Student: The target is bacterial phosphopantetheine adenylyltransferase.

Target sequence: MSKIGVFPGSFDPFTKGHEAVVRKSLGLFDKIIIAVGINSSKNYMFELEKRFEHINELFKNDDQVEVQSFQKLTVEFCKEVGASHIVRGLRDSKDFQYEKSIAHMNFDISGIDTVFFLTEQKYSAINSSIIREIHRNNGSIEPFVTKPHLLV

Starting minibinder: EEELDVELREDPEKGEIYLILELRRKDENGNEEVLRIEYKVPKSKFRKLLPSIIEDAYEDLYDYFGDTDEAYSILDELMELQ

Backbone model:
Amino acid sequence: MSKIGVFPGSFDPFTKGHEAVVRKSLGLFDKIIIAVGINSSKNYMFELEKRFEHINELFKNDDQVEVQSFQKLTVEFCKEVGASHIVRGLRDSKDFQYEKSIAHMNFDISGIDTVFFLTEQKYSAINSSIIREIHRNNGSIEPFVTKPHLLV
Amino acid sequence: EEELDVELREDPEKGEIYLILELRRKDENGNEEVLRIEYKVPKSKFRKLLPSIIEDAYEDLYDYFGDTDEAYSILDELMELQ
Repeated sequence: MSKIGVFPGSFDPFTKGHEAVVRKSLGLFDKIIIAVGINSSKNYMFELEKRFEHINELFKNDDQVEVQSFQKLTVEFCKEVGASHIVRGLRDSKDFQYEKSIAHMNFDISGIDTVFFLTEQKYSAINSSIIREIHRNNGSIEPFVTKPHLLV
Repeated sequence: EEELDVELREDPEKGEIYLILELRRKDENGNEEVLRIEYKVPKSKFRKLLPSIIEDAYEDLYDYFGDTDEAYSILDELMELQ
């Protein structure tokens, strides 16, 4: 059976930390779907089409990687595409027990398990909210985002 | 400073429940900033899907706030819905 993992997020923007997680996951899955979540009530800094094109460009030569958008709960999307696992990066959260508890409950209800990959230390402080703040203030985001010119 | 509201709303015509997160706070210039995130599920599946809604909410709050006390306060309230 093909093993399919889903890496979900808003990716506003997709960061070097996100990129590293996807590349680590390729050793464990036959296919990784980078799933760009859409919530109609959220305000995004970068246009959906630009975020989609950006991620597609970064992985254009990676046959194991597919990019899709979705507007439903992550577990419902996983079932739609036949994924067995959600892929996440292990972040510098204050309470990993919280993340573990959520993943455990989700597995009990849905049968969709979660795999956490260690984040490289150089990317551990990177998150999209900080990057958006830098961009809003006309700072360069090249240290944190590969090919950021594709987002505008 | 900030005001947090977690609301459940039904749409009886579509048989759906919305879980709505709304946070109001002032930015550096004194302007009110409103974050609003909605999760919509069939009413018949709400209790089954609630842990999955919480998972998605965790990611959305982290994306907006980063690793901050505000995000954890909202998540604690969501966990009480179970």

Tutor: All structures and effects on binding here come from computational prediction, not laboratory measurement.

Student: Would you expect the binder substitutions R36Y+E38R to destabilise the complex?

Tutor: No, predicted stability stays about the same, so neither is kept. Strand position 36 goes from grazing the target's S41 to hydrogen bonding with it, while position 38 still contacts target N39 and S41. The new bonds use the binder's backbone, which may explain why the side chains matter little.

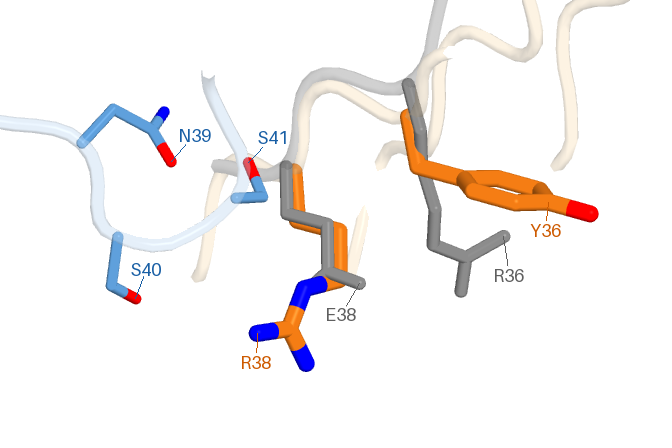
R36Y+E38R near target N39, S40 and S41, with old side chains gray, new ones orange and target residues blue. In every panel, a dashed line is a polar contact in that particular model; the text follows the consensus of the predictions, so the two can differ.

Student: Which direction does affinity move with D56Y?

Tutor: Downward, in the prediction. On the binder's first helix, D56 hydrogen bonds to both the backbone and side chain of target T74. Tyrosine reaches the backbones of target K72 and T74 but loses the side-chain bond, suggesting a compact carboxylate fits better.

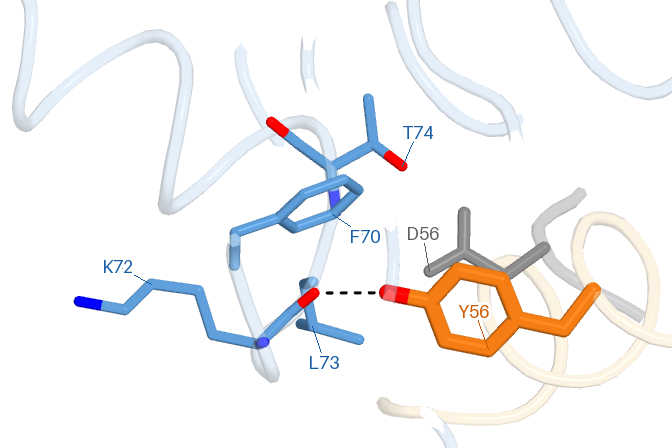
D56Y beside target K72, L73 and T74.

Student: How does E59G compare with the running best?

Tutor: It is predicted to outperform it and is carried forward. Glycine gives up this helix position's salt bridges to target R88 and R91, while binder E33 gains bridges to target R132 and R136. Glycine usually weakens helices, but removing the glutamate may let the binder settle differently.

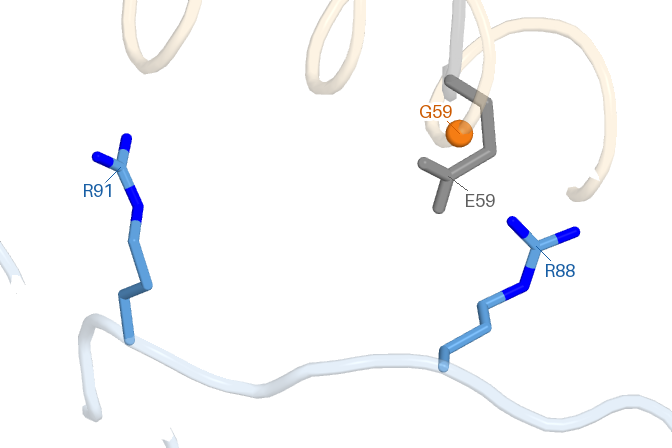
E59G beside target R88 and R91.

Student: Does Y72W improve, impair or maintain binding?

Tutor: It impairs predicted binding. On the binder's second helix, tryptophan keeps tyrosine's contact with target K94 and adds target Y98. However, binder Y39 and Y64 lose their respective contacts with target L73 and Y44, possibly outweighing that gain.

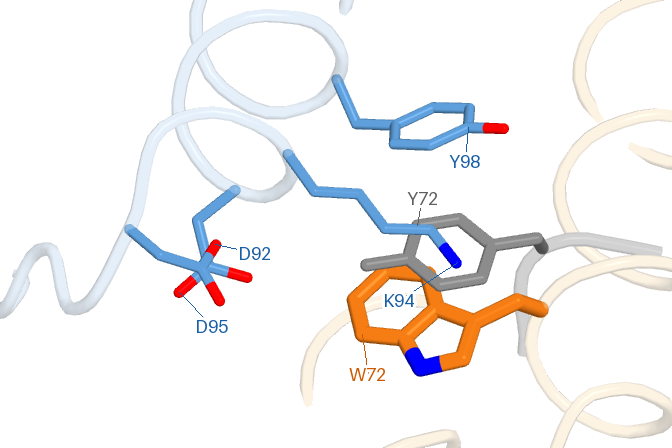
Y72W near target K94, D95 and Y98.

Student: Would E55F destabilise the complex?

Tutor: No, the modelled complex is stabilised, and this becomes the running best. On the first helix, glutamate forms a salt bridge with target R88 and hydrogen bonds with target N106 and T114. Phenylalanine lies against all three, plus target I86, I102 and A103. This partly hydrophobic pocket apparently rewards being filled more than it rewards charge pairing.

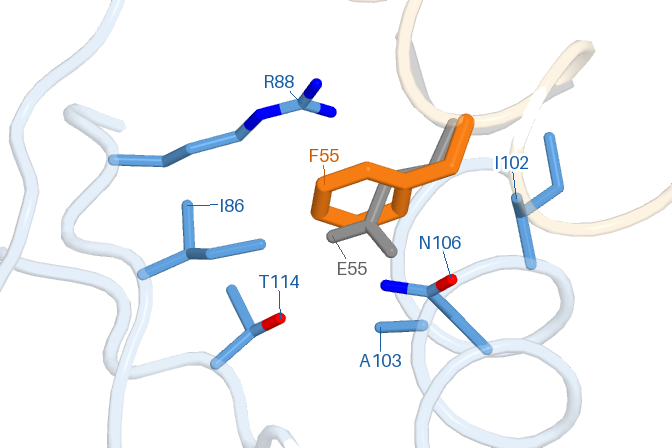
E55F among target I86, R88, I102, A103, N106 and T114.

Student: Which way does affinity go with Y64D?

Tutor: Computed affinity falls. The binder's tyrosine rests against target D12, Y44 and R132 and hydrogen bonds to the backbone of target N43. Aspartate makes salt bridges to target K42 and R132, which seemingly cannot replace the ring's broad contact.

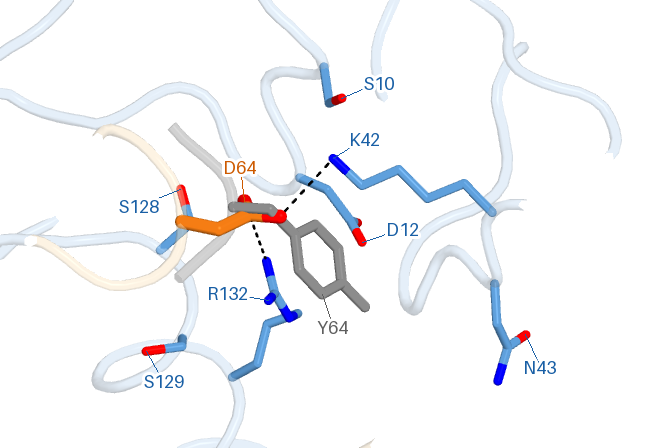
Y64D near target D12, K42, N43 and R132.

Student: Evaluate E22L against the running best.

Tutor: It is expected to underperform. E22, on the binder's second strand, pairs with target K42, whereas leucine finds no lasting partner. The lost salt bridge is the likely cost.

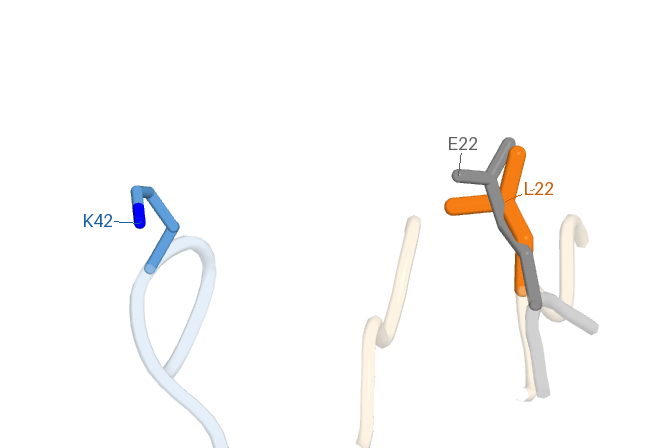
E22L beside target K42.

Student: Estimate what L35I+L49H does to binding.

Tutor: It greatly impairs predicted binding. Binder position 35 loses its faint contact with target S40 and K42. Histidine at 49 still meets target L73, but binder V41 no longer does. A polar ring may suit that hydrophobic patch poorly, though this round cannot assign blame to either substitution.

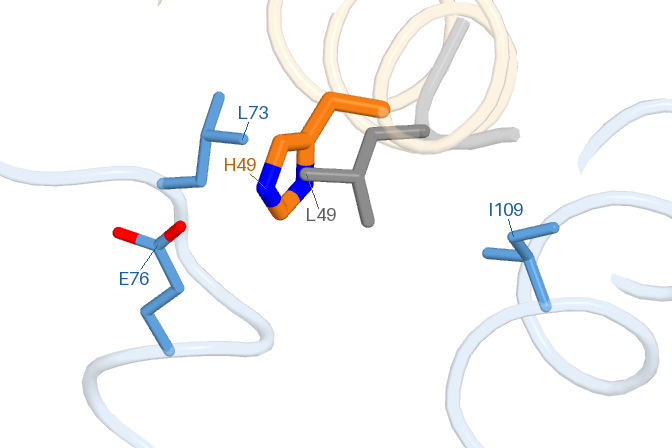
L49H near target L73, E76 and I109.

Student: Would you expect S52A+Y72W to destabilise the complex?

Tutor: No, computed stability is about unchanged, and the pair is not kept. Alanine loses serine's hydrogen bond to target N106, while position 72 trades a backbone hydrogen bond to target Y98 for packing against target D95 and Y98. Y72W alone fares worse in an earlier design, so we cannot tell whether S52A or the changed background makes the difference.

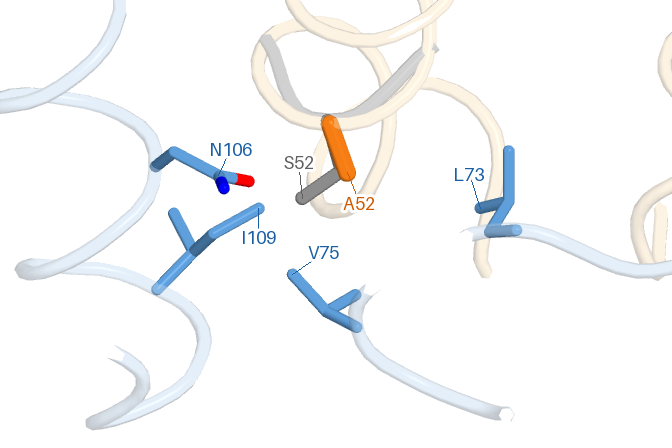
S52A near target L73, V75, N106 and I109.

Student: Where does affinity move with Y62K?

Tutor: Predicted affinity stays about level, so tyrosine remains. Its packing and hydrogen bonds with target R91 and D95 give way to lysine's salt bridges with target D95 and E99, apparently an even exchange.

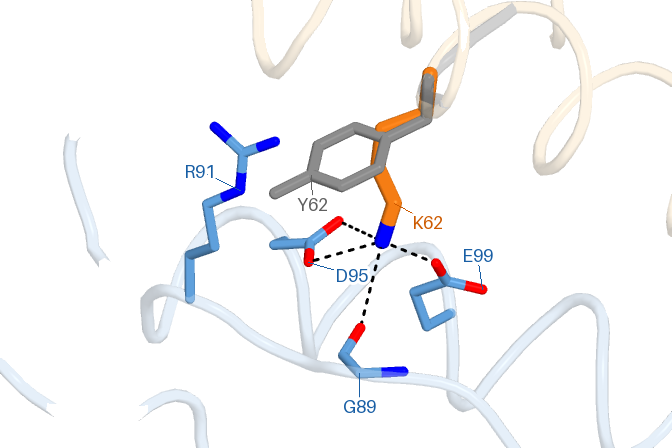
Y62K near target R91, D95 and E99.

Student: How does I37L measure up to the running best?

Tutor: It roughly matches it in the prediction and is not adopted. Both isomers only brush target N39 and S40, so their branching probably matters little.

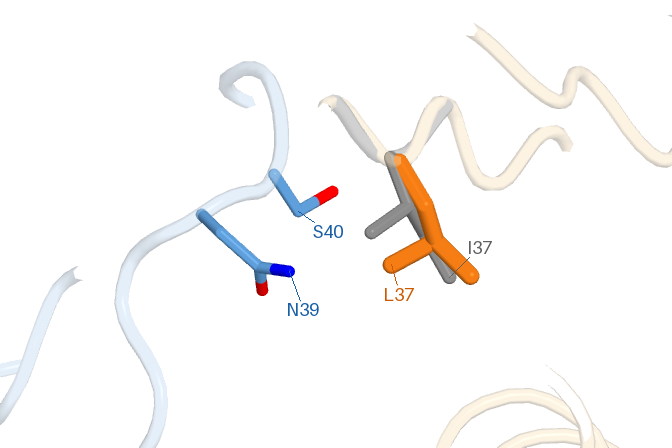
I37L beside target N39 and S40.

Student: Does E38R alone improve, impair or maintain binding?

Tutor: It is expected to maintain it, leaving the running best unchanged. Either residue pairs its backbone with that of target N39, which would explain why reversing the charge is tolerated.

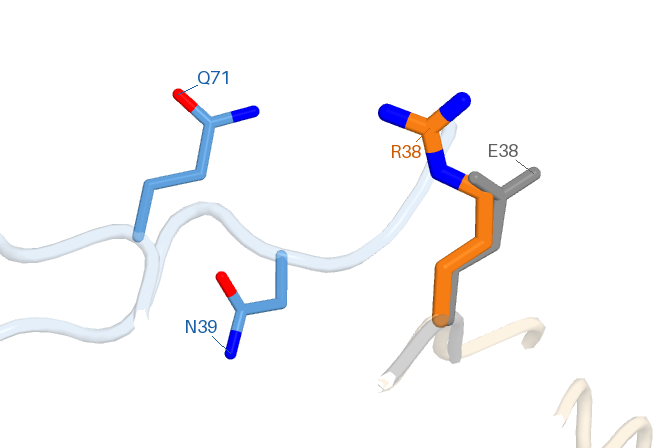
E38R near target N39 and Q71.

Student: Would D69N make the complex less stable?

Tutor: No, modelled stability holds about steady, and aspartate stays. Asparagine loses the salt bridge to target K94 and only skims target D95, suggesting that this bridge contributes little.

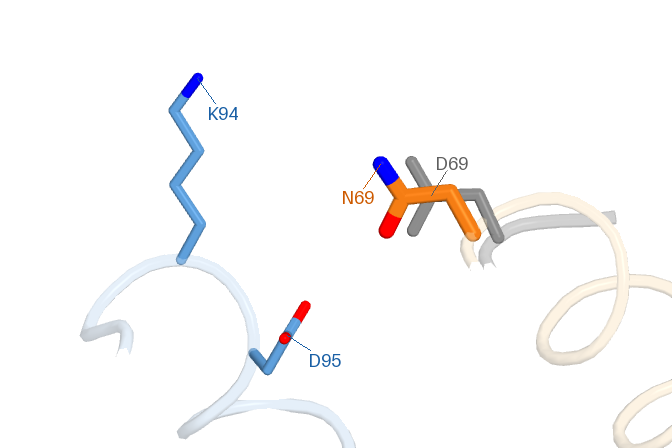
D69N near target K94 and D95.

Student: Which direction does Y58F take affinity?

Tutor: Essentially nowhere, by prediction, so it is set aside. Removing the hydroxyl costs a hydrogen bond to target D95, and the ring's contacts shift from target Y98 and E99 to E99 and I102. The ring alone seems sufficient.

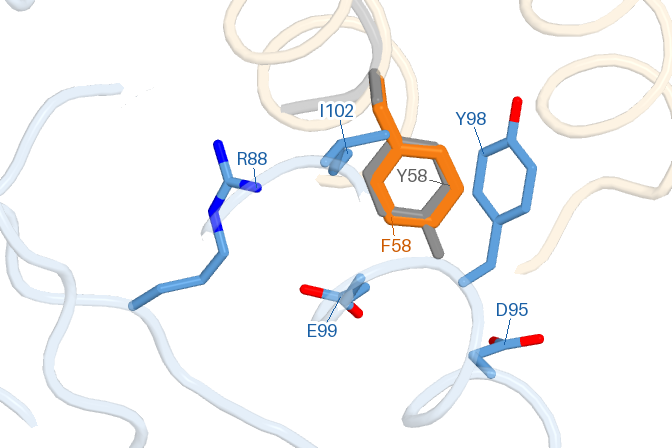
Y58F among target D95, Y98, E99 and I102.

Student: Evaluate D63Y+G66D against the running best.

Tutor: It is predicted to underperform by a wide margin. Binder D63 hydrogen bonds with target S10, F11 and H18, while the binder's loop residue G66 lightly touches target R91. Neither replacement holds a steady contact. Losing the polar network or glycine's flexibility could be responsible, but the two are not separated.

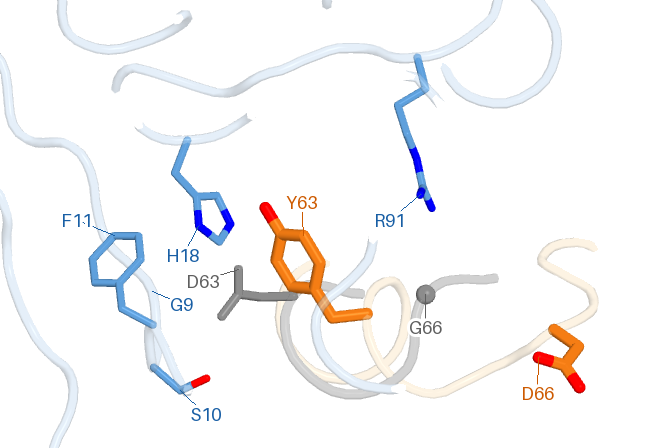
D63Y+G66D near target S10, F11, H18 and R91.

Student: What is your estimate for binding with D56S?

Tutor: Predicted binding is severely impaired. Serine keeps both hydrogen bonds to target T74 but loses aspartate's packing against target L73 and T74, and binder F55 loses contacts with target R88. Taken with D56Y, this suggests that aspartate's size and charge matter beyond hydrogen bonding.

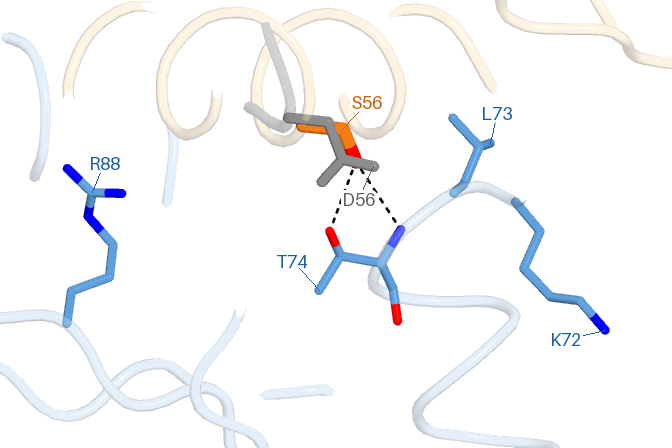
D56S near target L73, T74 and R88.

Student: Would you expect I54L+G59F to destabilise the complex?

Tutor: No, it is predicted to be stabilised, and both substitutions are kept. Position 54 loses its slight contact with target I102. Where glycine scarcely reaches target R88, phenylalanine lies against target R88, E99, I102 and F116. Binder F55 loses contact with target R88, while binder D63 gains a salt bridge to it. Filling the space at 59 plausibly helps, but neither substitution is tested alone.

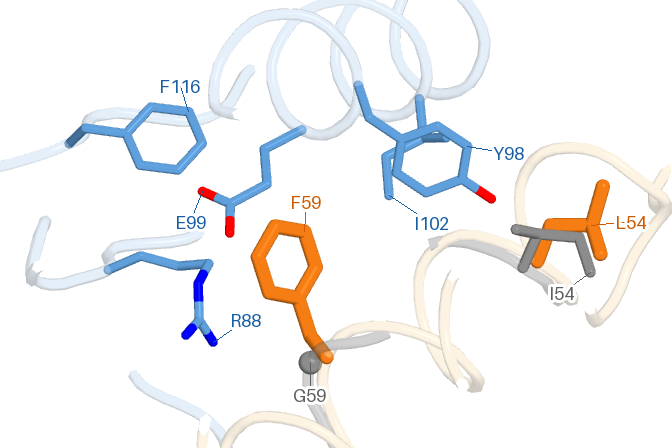
I54L+G59F near target R88, E99, I102 and F116.

Student: Which design is best overall?

Tutor: The one carrying I54L+E55F+E59F relative to the start, with position 59 passing through glycine. It is predicted to bind far better than the starting design, and its interface is modelled with confidence.

Final sequence: EEELDVELREDPEKGEIYLILELRRKDENGNEEVLRIEYKVPKSKFRKLLPSILFDAYFDLYDYFGDTDEAYSILDELMELQ

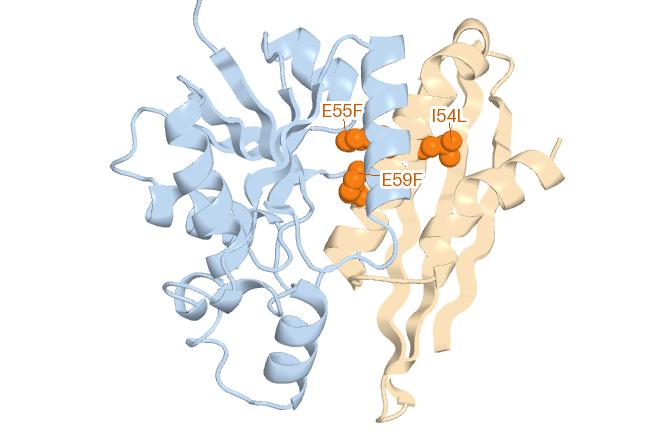
The final complex, with the target pale blue, the binder pale orange and side chains that differ from the start as orange spheres.

Student: What does this target want from a binder?

Tutor: The predictions favor phenylalanines in place of glutamates at binder positions 55 and 59, covering the target surface around I86, I102, A103 and F116. The evidence is cleanest at 55. Around them, they favor aspartate at 56 against target T74, tyrosine at 64 against target Y44 and R132, and glutamate at 22, probably for its charge. Paired substitutions also suggest keeping binder L49 against target L73, along with binder L35, D63 and G66.

Binder positions 37, 38, 58, 62 and 69 tolerate the substitutions tried. The predictions argue against shrinking or enlarging residue 56, trading the ring at 64 for charge, or assuming that a bigger ring at 72 helps just because it touches more of the target.